The target was a DUF4174 domain-containing protein from Runella, and the binder was a helical minibinder of 89 residues.

Target sequence: MNALFLIICAVCFNFQDSLEKQLEKMVWKNRVVVVYCPKASDAEFKLQKKWLSEVGKDFMERDLRVIDCFEANISTEDALHLKERFKYTPNHFCFWLIGKDGEIKLVSDKPVKPEQLFGLIDSMPMRRAEAGKN

Starting binder sequence: MSREEIERDREILREILRLLEGAIGETKNPRRAAERLVAMLMRELRSPIAKVALRAIRESVEEAPPKEAMRVALRQLRMLLEELERELQ

The site comprised target residues E24, K25, V27, W28 and K29, the helical R85, the K100 to E103 loop with nearby K105, and M124, P125, M126, A129 and E130. The starting binder met this surface mainly through helices 1 and 2. Each candidate was made from, and compared with, the working design, meaning the best design up to that point. All structures were computed, and every effect on binding was judged from a prediction model's scoring of the interface, not measured.

## Candidate 1

The first candidate combined R18L and A39R and was far superior to the starting design by the score. In binder helix 1, R18 had hydrogen bonded to the backbone of target A129 but lay against target K133, another positive charge. Leucine removed both interactions and only grazed target A129. In helix 2, A39 had made no steady contact, whereas R39 formed a salt bridge with target E24. Relief of repulsion, the new ion pair or both could explain the gain. Both mutations entered the working design.

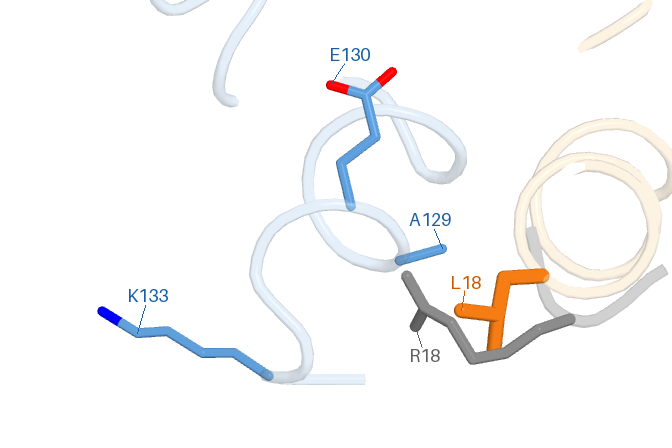
R18L is shown with the old side chain in gray, the new one in orange and target A129, E130 and K133 in blue. Dashes in these pictures mark polar contacts in a single prediction; the text goes by what most predictions agree on, which may be fewer bonds.

## Candidate 2

N29L with L37M was expected to hurt binding greatly, and neither was kept. The binder's loop residue N29 had only brushed target E103, while L37 in helix 2 had rested against target W28. The mutant could not be placed reliably, so its contacts were unknown. A nonpolar residue in the loop or altered packing on the tryptophan may have contributed.

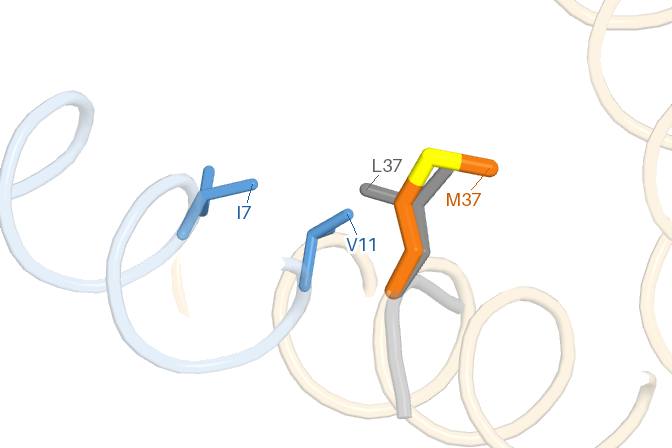
L37M is shown near target I7 and V11, with the old binder overlaid on the new pose.

## Candidate 3

A23V and E26D gave a far inferior design by the score. In binder helix 1, A23 had nestled against target W28 and M126, and E26 had made a salt bridge with target K105 and a hydrogen bond to the backbone of target M126. No dependable pose remained. Branched valine may have crowded the interface, or the shorter aspartate may have fallen short of its partners despite keeping the charge.

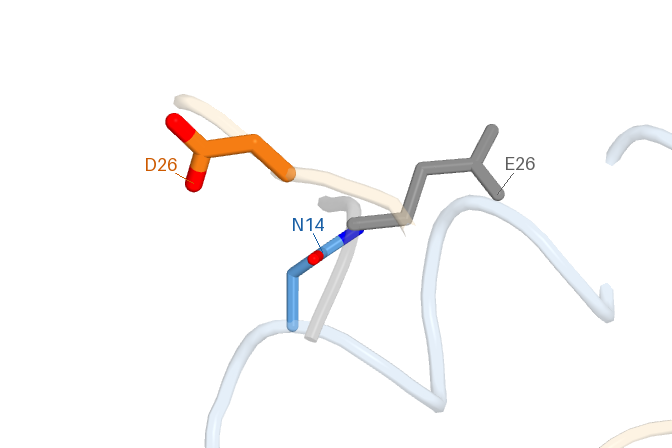
E26D appears beside target N14, with the old binder overlaid on the new pose.

## Candidate 4

Together, L19I and R43K were expected to hurt substantially. Binder L19 in helix 1 had touched target W28 and E130, and R43 in helix 2 had engaged both the carboxylate and the backbone of target E24. The new placement was uncertain. Isoleucine branches closer to the backbone than leucine, and lysine offers fewer hydrogen bonds than arginine, so either could have spoiled the fit.

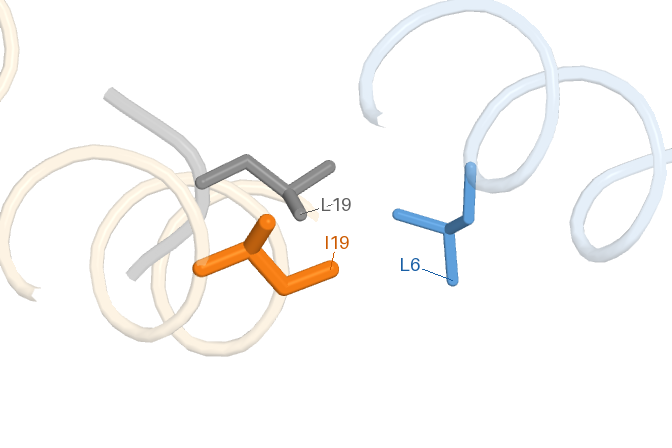
L19I is drawn with target L6, after superposing the old binder on the new pose.

## Candidate 5

The pair M40A and M70F proved far inferior by the score. Binder M40 in helix 2 had lain against target W28 and K29, and M70 in helix 4 had reached the same tryptophan. No trustworthy complex emerged. Alanine plausibly left a gap, while a rigid phenyl ring may have fitted less well than flexible methionine.

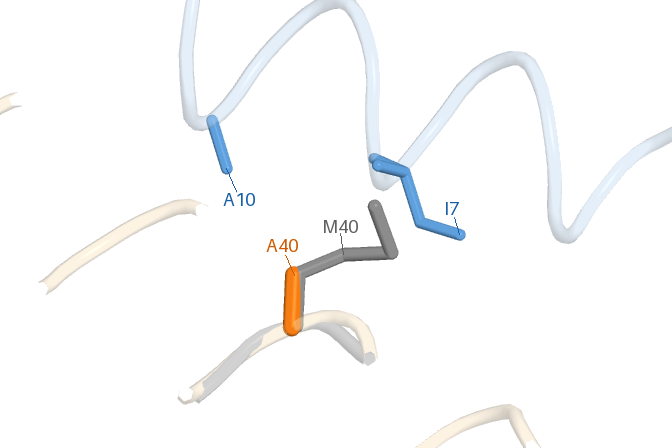
M40A is shown near target I7 and A10, with the old binder superposed on the new pose.

## Candidate 6

A23K was paired with N29T, and the result was expected to hurt severely. The model could not settle on a pose. Because binder N29 had scarcely met the target, suspicion fell on K23, which put a long, charged side chain where alanine had faced the nonpolar target W28 and M126. The two effects were not separated.

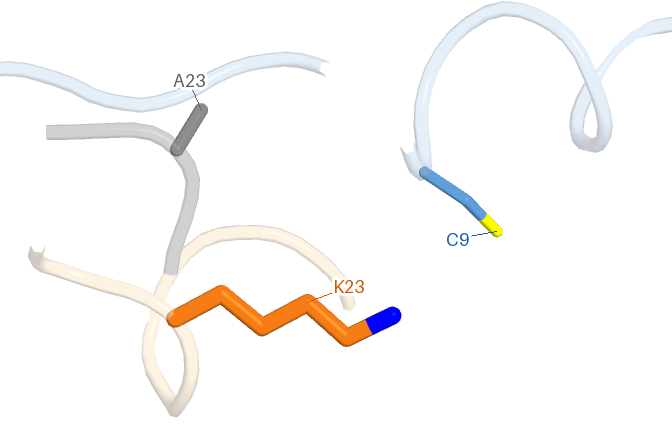
A23K appears beside target C9, with the old binder laid onto the new pose.

## Candidate 7

With A23F and N29H, the design was far inferior by the score. Phenylalanine kept binder position 23 nonpolar, yet the placement was again unreliable. Its bulk may have been too much for the space beside target W28 and M126, although histidine in the loop could also have mattered.

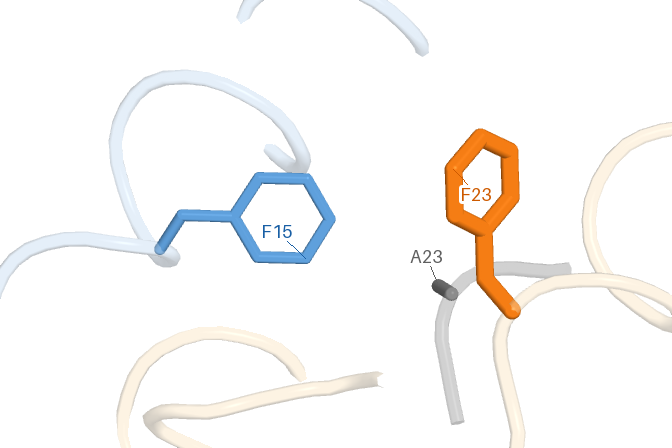
A23F is drawn with target F15, the old binder being overlaid on the new pose.

## Candidate 8

E26V plus L37F was expected to hurt by a wide margin. Valine could not reproduce the polar bonds from binder E26 to target K105 and M126, and phenylalanine enlarged a side chain already touching target W28. Either was a plausible cause, but there was no credible pose to examine.

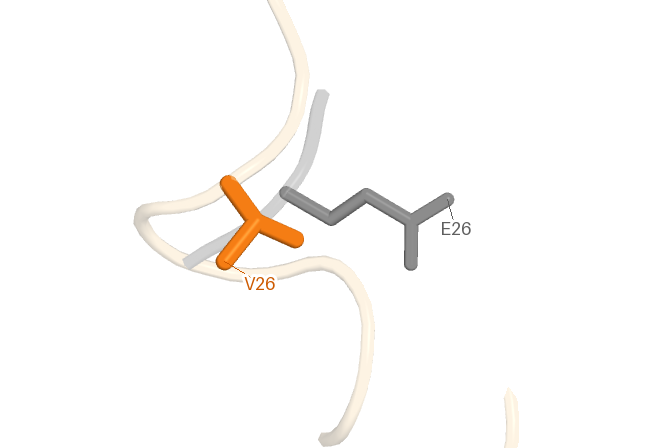
E26V is shown with the old binder overlaid on the new pose and no target residue in drawing range.

## Candidate 9

This candidate carried L20W and R32K and was markedly inferior by the score. Binder L20 in helix 1 had contacted target W28, and R32 in helix 2 had formed a salt bridge with target E103. The new complex was poorly defined. A second indole may have crowded the target's own, or lysine may have paired less well with the glutamate.

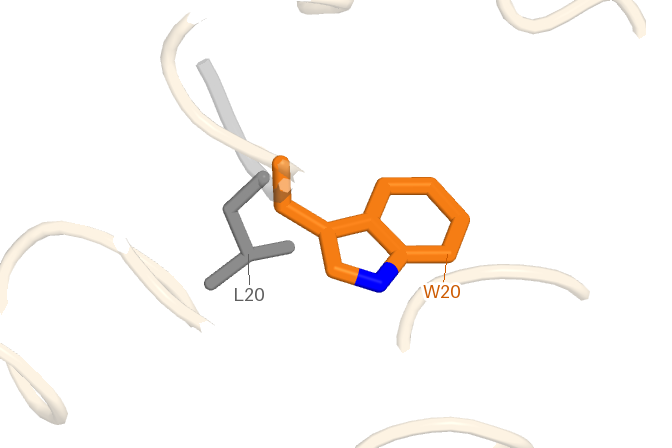
L20W is shown with the old binder laid onto the new pose and no target residue near enough to draw.

## Candidate 10

Introducing R32H and R43Y was expected to hurt greatly. These helix 2 arginines had paired with target E103 and E24, respectively. Tyrosine is neutral and histidine mostly so, and the loss of charge pairing could explain why no reliable pose was found.

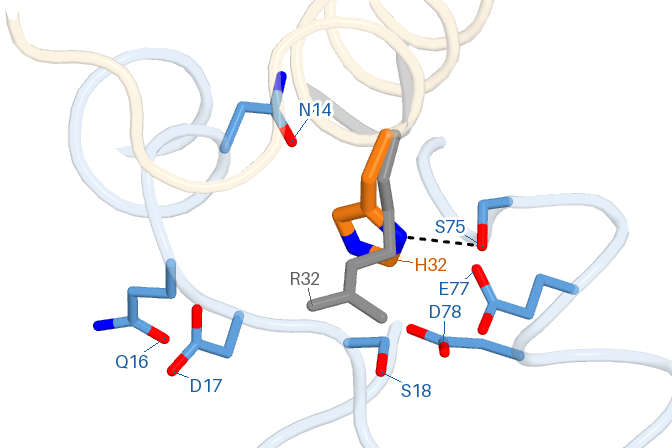
R32H appears among target residues including D17, E77 and D78, with the old binder overlaid on the new pose.

## Candidate 11

I49A and K67E yielded a design that was superior by the score. Neither binder position, in helices 3 and 4 respectively, made steady target contact before or after, so the contacts did not explain the gain. Both mutations were carried into the working design.

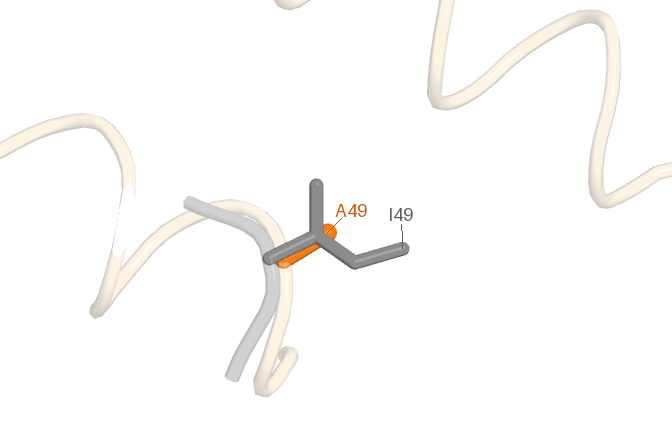
I49A is shown with no target residue close enough to draw.

## Candidate 12

I6V with P65E was expected to make little difference. Binder positions 6, in helix 1, and 65, in a loop, lacked steady target contacts in both designs. The working design was retained.

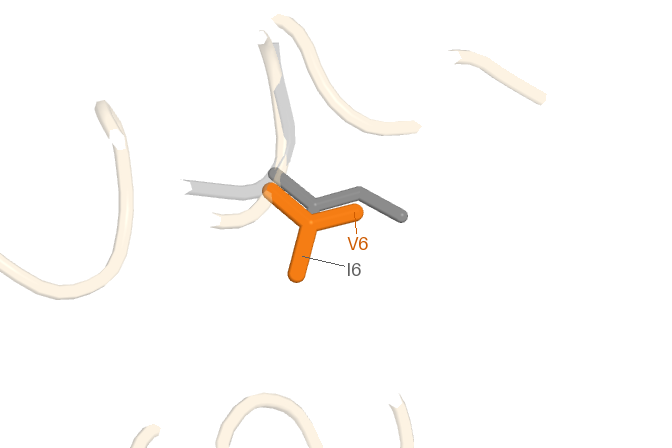
I6V is shown with no target residue within drawing distance.

## Candidate 13

The combination of I12L and L18V was about level with the working design by the score. In binder helix 1, position 12 stayed out of steady contact. L18, which by now leaned on target K133, gave way to a valine against target A129, and binder L20 lost its contact with target W28. Neither mutation was adopted here.

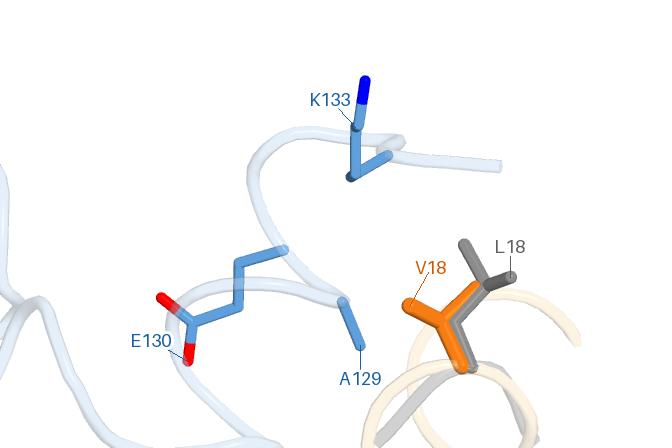
L18V is shown with target A129, E130 and K133.

## Candidate 14

Four mutations, A23M, N29R, L37M and M70V, were together expected to hurt. Binder M23 still met target W28 but no longer target M126, M37 kept the tryptophan contact, and V70 and L20 lost it. Binder R29 and K28 gained backbone hydrogen bonds to target E103, while R32 lost its salt bridge there. Binder R36 exchanged its hydrogen bond to the backbone of target D101 for a salt bridge with target E24.

Methionine could thus be accommodated at positions 23 and 37 in this setting, but the new polar contacts apparently did not offset the lost packing and bonds. The candidate was set aside.

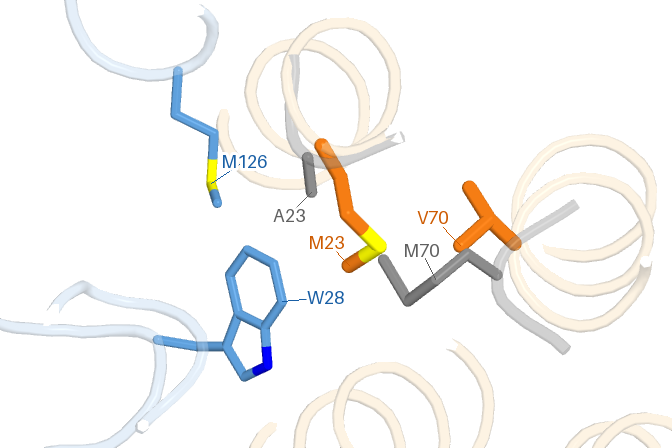
A23M and M70V are shown with target W28 and M126.

## Candidate 15

E15W and L37N made the design far inferior by the score. Binder E15 in helix 1 had no steady contact in the working design, whereas L37 adjoined target W28. No convincing pose resulted. Polar asparagine was probably a poor neighbor for the indole ring, though an effect of the added tryptophan could not be excluded.

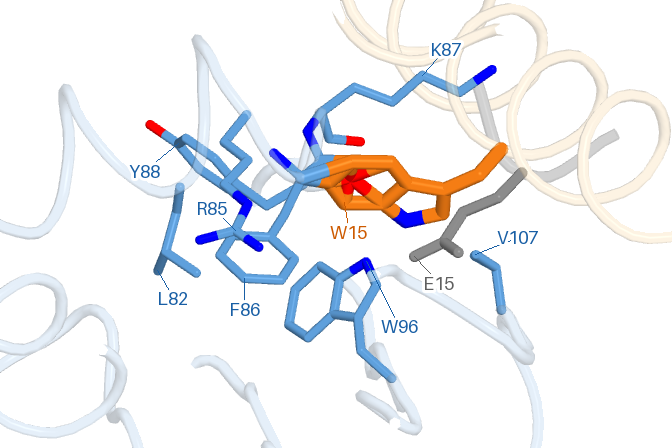
E15W appears among target residues including F86, Y88 and W96, with the old binder overlaid on the new pose.

## Candidate 16

E15Q alongside A33K was expected to hurt considerably. Binder A33 in helix 2 had come close enough to target W28 for a backbone hydrogen bond, while E15 had no stable partner. Lysine may have obstructed that approach, but the new pose was too uncertain to confirm this.

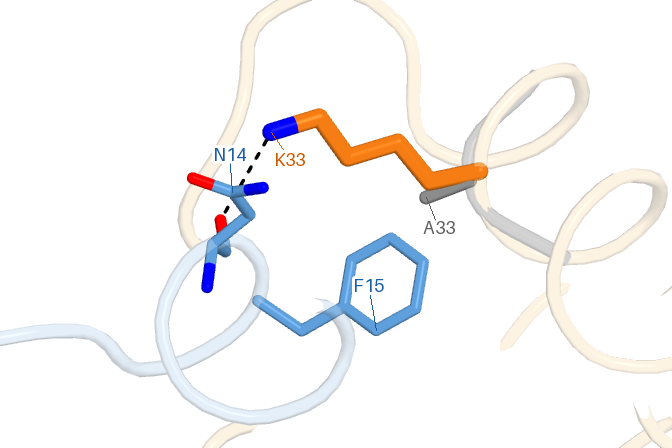
A33K is drawn with target N14 and F15, after superposing the old binder on the new pose.

## Candidate 17

A candidate bearing R8H, L18V, G25K and A49I was superior by the score and became the working design. In binder helix 1, G25 had only skimmed target P125, whereas K25 lay against it, perhaps through its methylene chain. Position 18 shifted its contact from target K133 to target A129. Positions 8 and 49, the latter restored to isoleucine, had no steady contact before or after. Since L18V had brought no gain alongside I12L, G25K was a plausible contributor, but it was never tested alone.

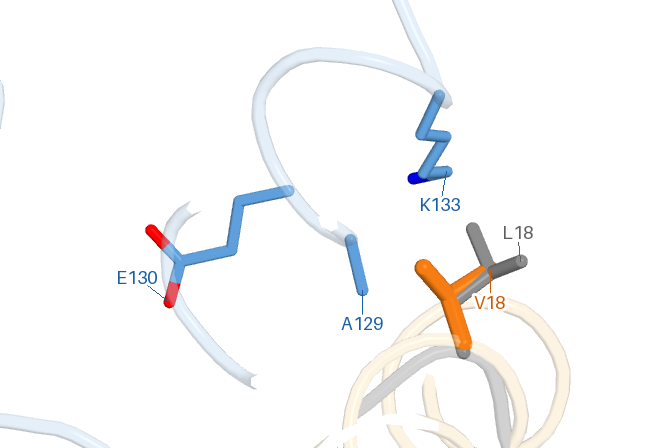
L18V is drawn beside target A129, E130 and K133.

## Candidate 18

R32K and R36K were jointly expected to hurt greatly. Both helix 2 arginines had formed salt bridges with target E103. Binder R36 had also touched target V27 and G102 and hydrogen bonded to the backbone of target D101, despite the nearby positive charge of target R85. The lysines preserved charge but gave no reliable pose, suggesting that the shape and hydrogen bonding of at least one guanidinium group mattered.

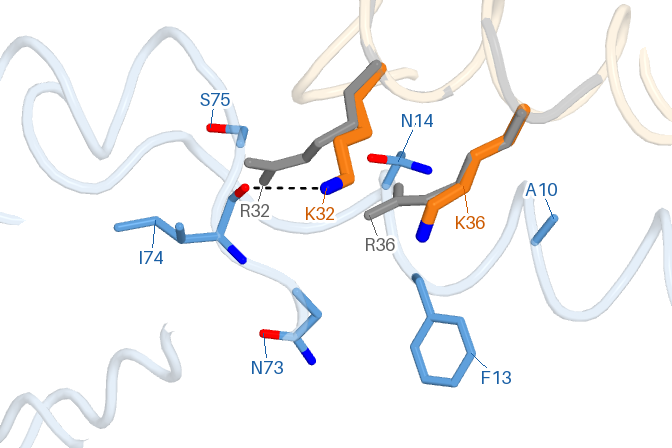
R36K and R32K appear near target residues including F13, N14 and I74, with the old binder overlaid on the new pose.

## Candidate 19

E26K with M70F was far inferior by the score, and no dependable pose was obtained. Although binder E26 had sat near the like-charged target D101, reversing its charge would have forfeited the salt bridge and might have repelled target K105. M70F could also have disturbed packing on target W28.

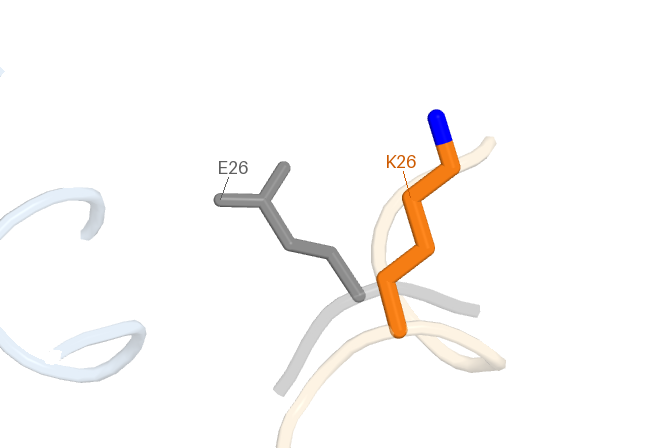
E26K is shown with the old binder superposed on the new pose and no target residue in drawing range.

## Final design and target preferences

Candidate 17 was the best overall, far superior to the start by the score and with a confidently predicted interface. Its net mutations were R8H, R18V, G25K, A39R and K67E.

Final binder sequence: MSREEIEHDREILREILVLLEGAIKETKNPRRAAERLVRMLMRELRSPIAKVALRAIRESVEEAPPEEAMRVALRQLRMLLEELERELQ

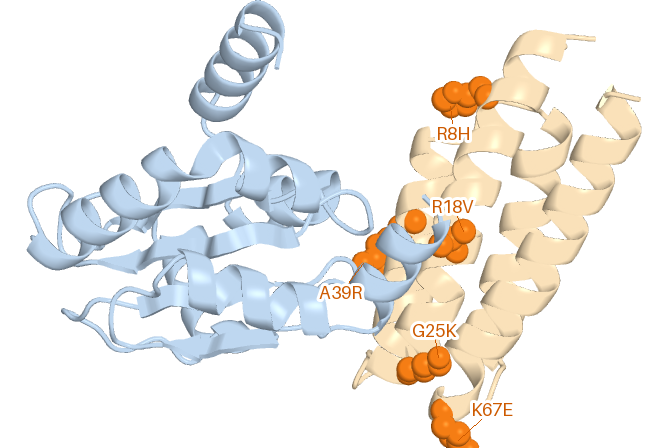
The whole final complex is shown with the target in pale blue, the binder in pale orange and side chains differing from the start as orange spheres.

The predictions favored a nonpolar cradle for target W28, built from binder L19, L20, L37, M40 and M70, with small alanines at 23 and 33. Around it they favored binder arginines at 32 and 36 facing target E103 and at 39 and 43 facing target E24, and glutamate at 26 reaching target K105 and the backbone of target M126. Binder T27 and E44, never varied, supplied polar contacts to target D101 and K29, respectively. At the rim, the best design placed an uncharged residue at 18 against target A129 and lysine at 25 against target P125.

Because mutations always came in groups, these single-position preferences remained inferences. On that basis, the predictions argued against enlarging binder positions 23 or 33, reshaping the cradle or making it polar, shortening E26 or altering its charge, and replacing the arginines at 32, 36 or 43, even with lysine.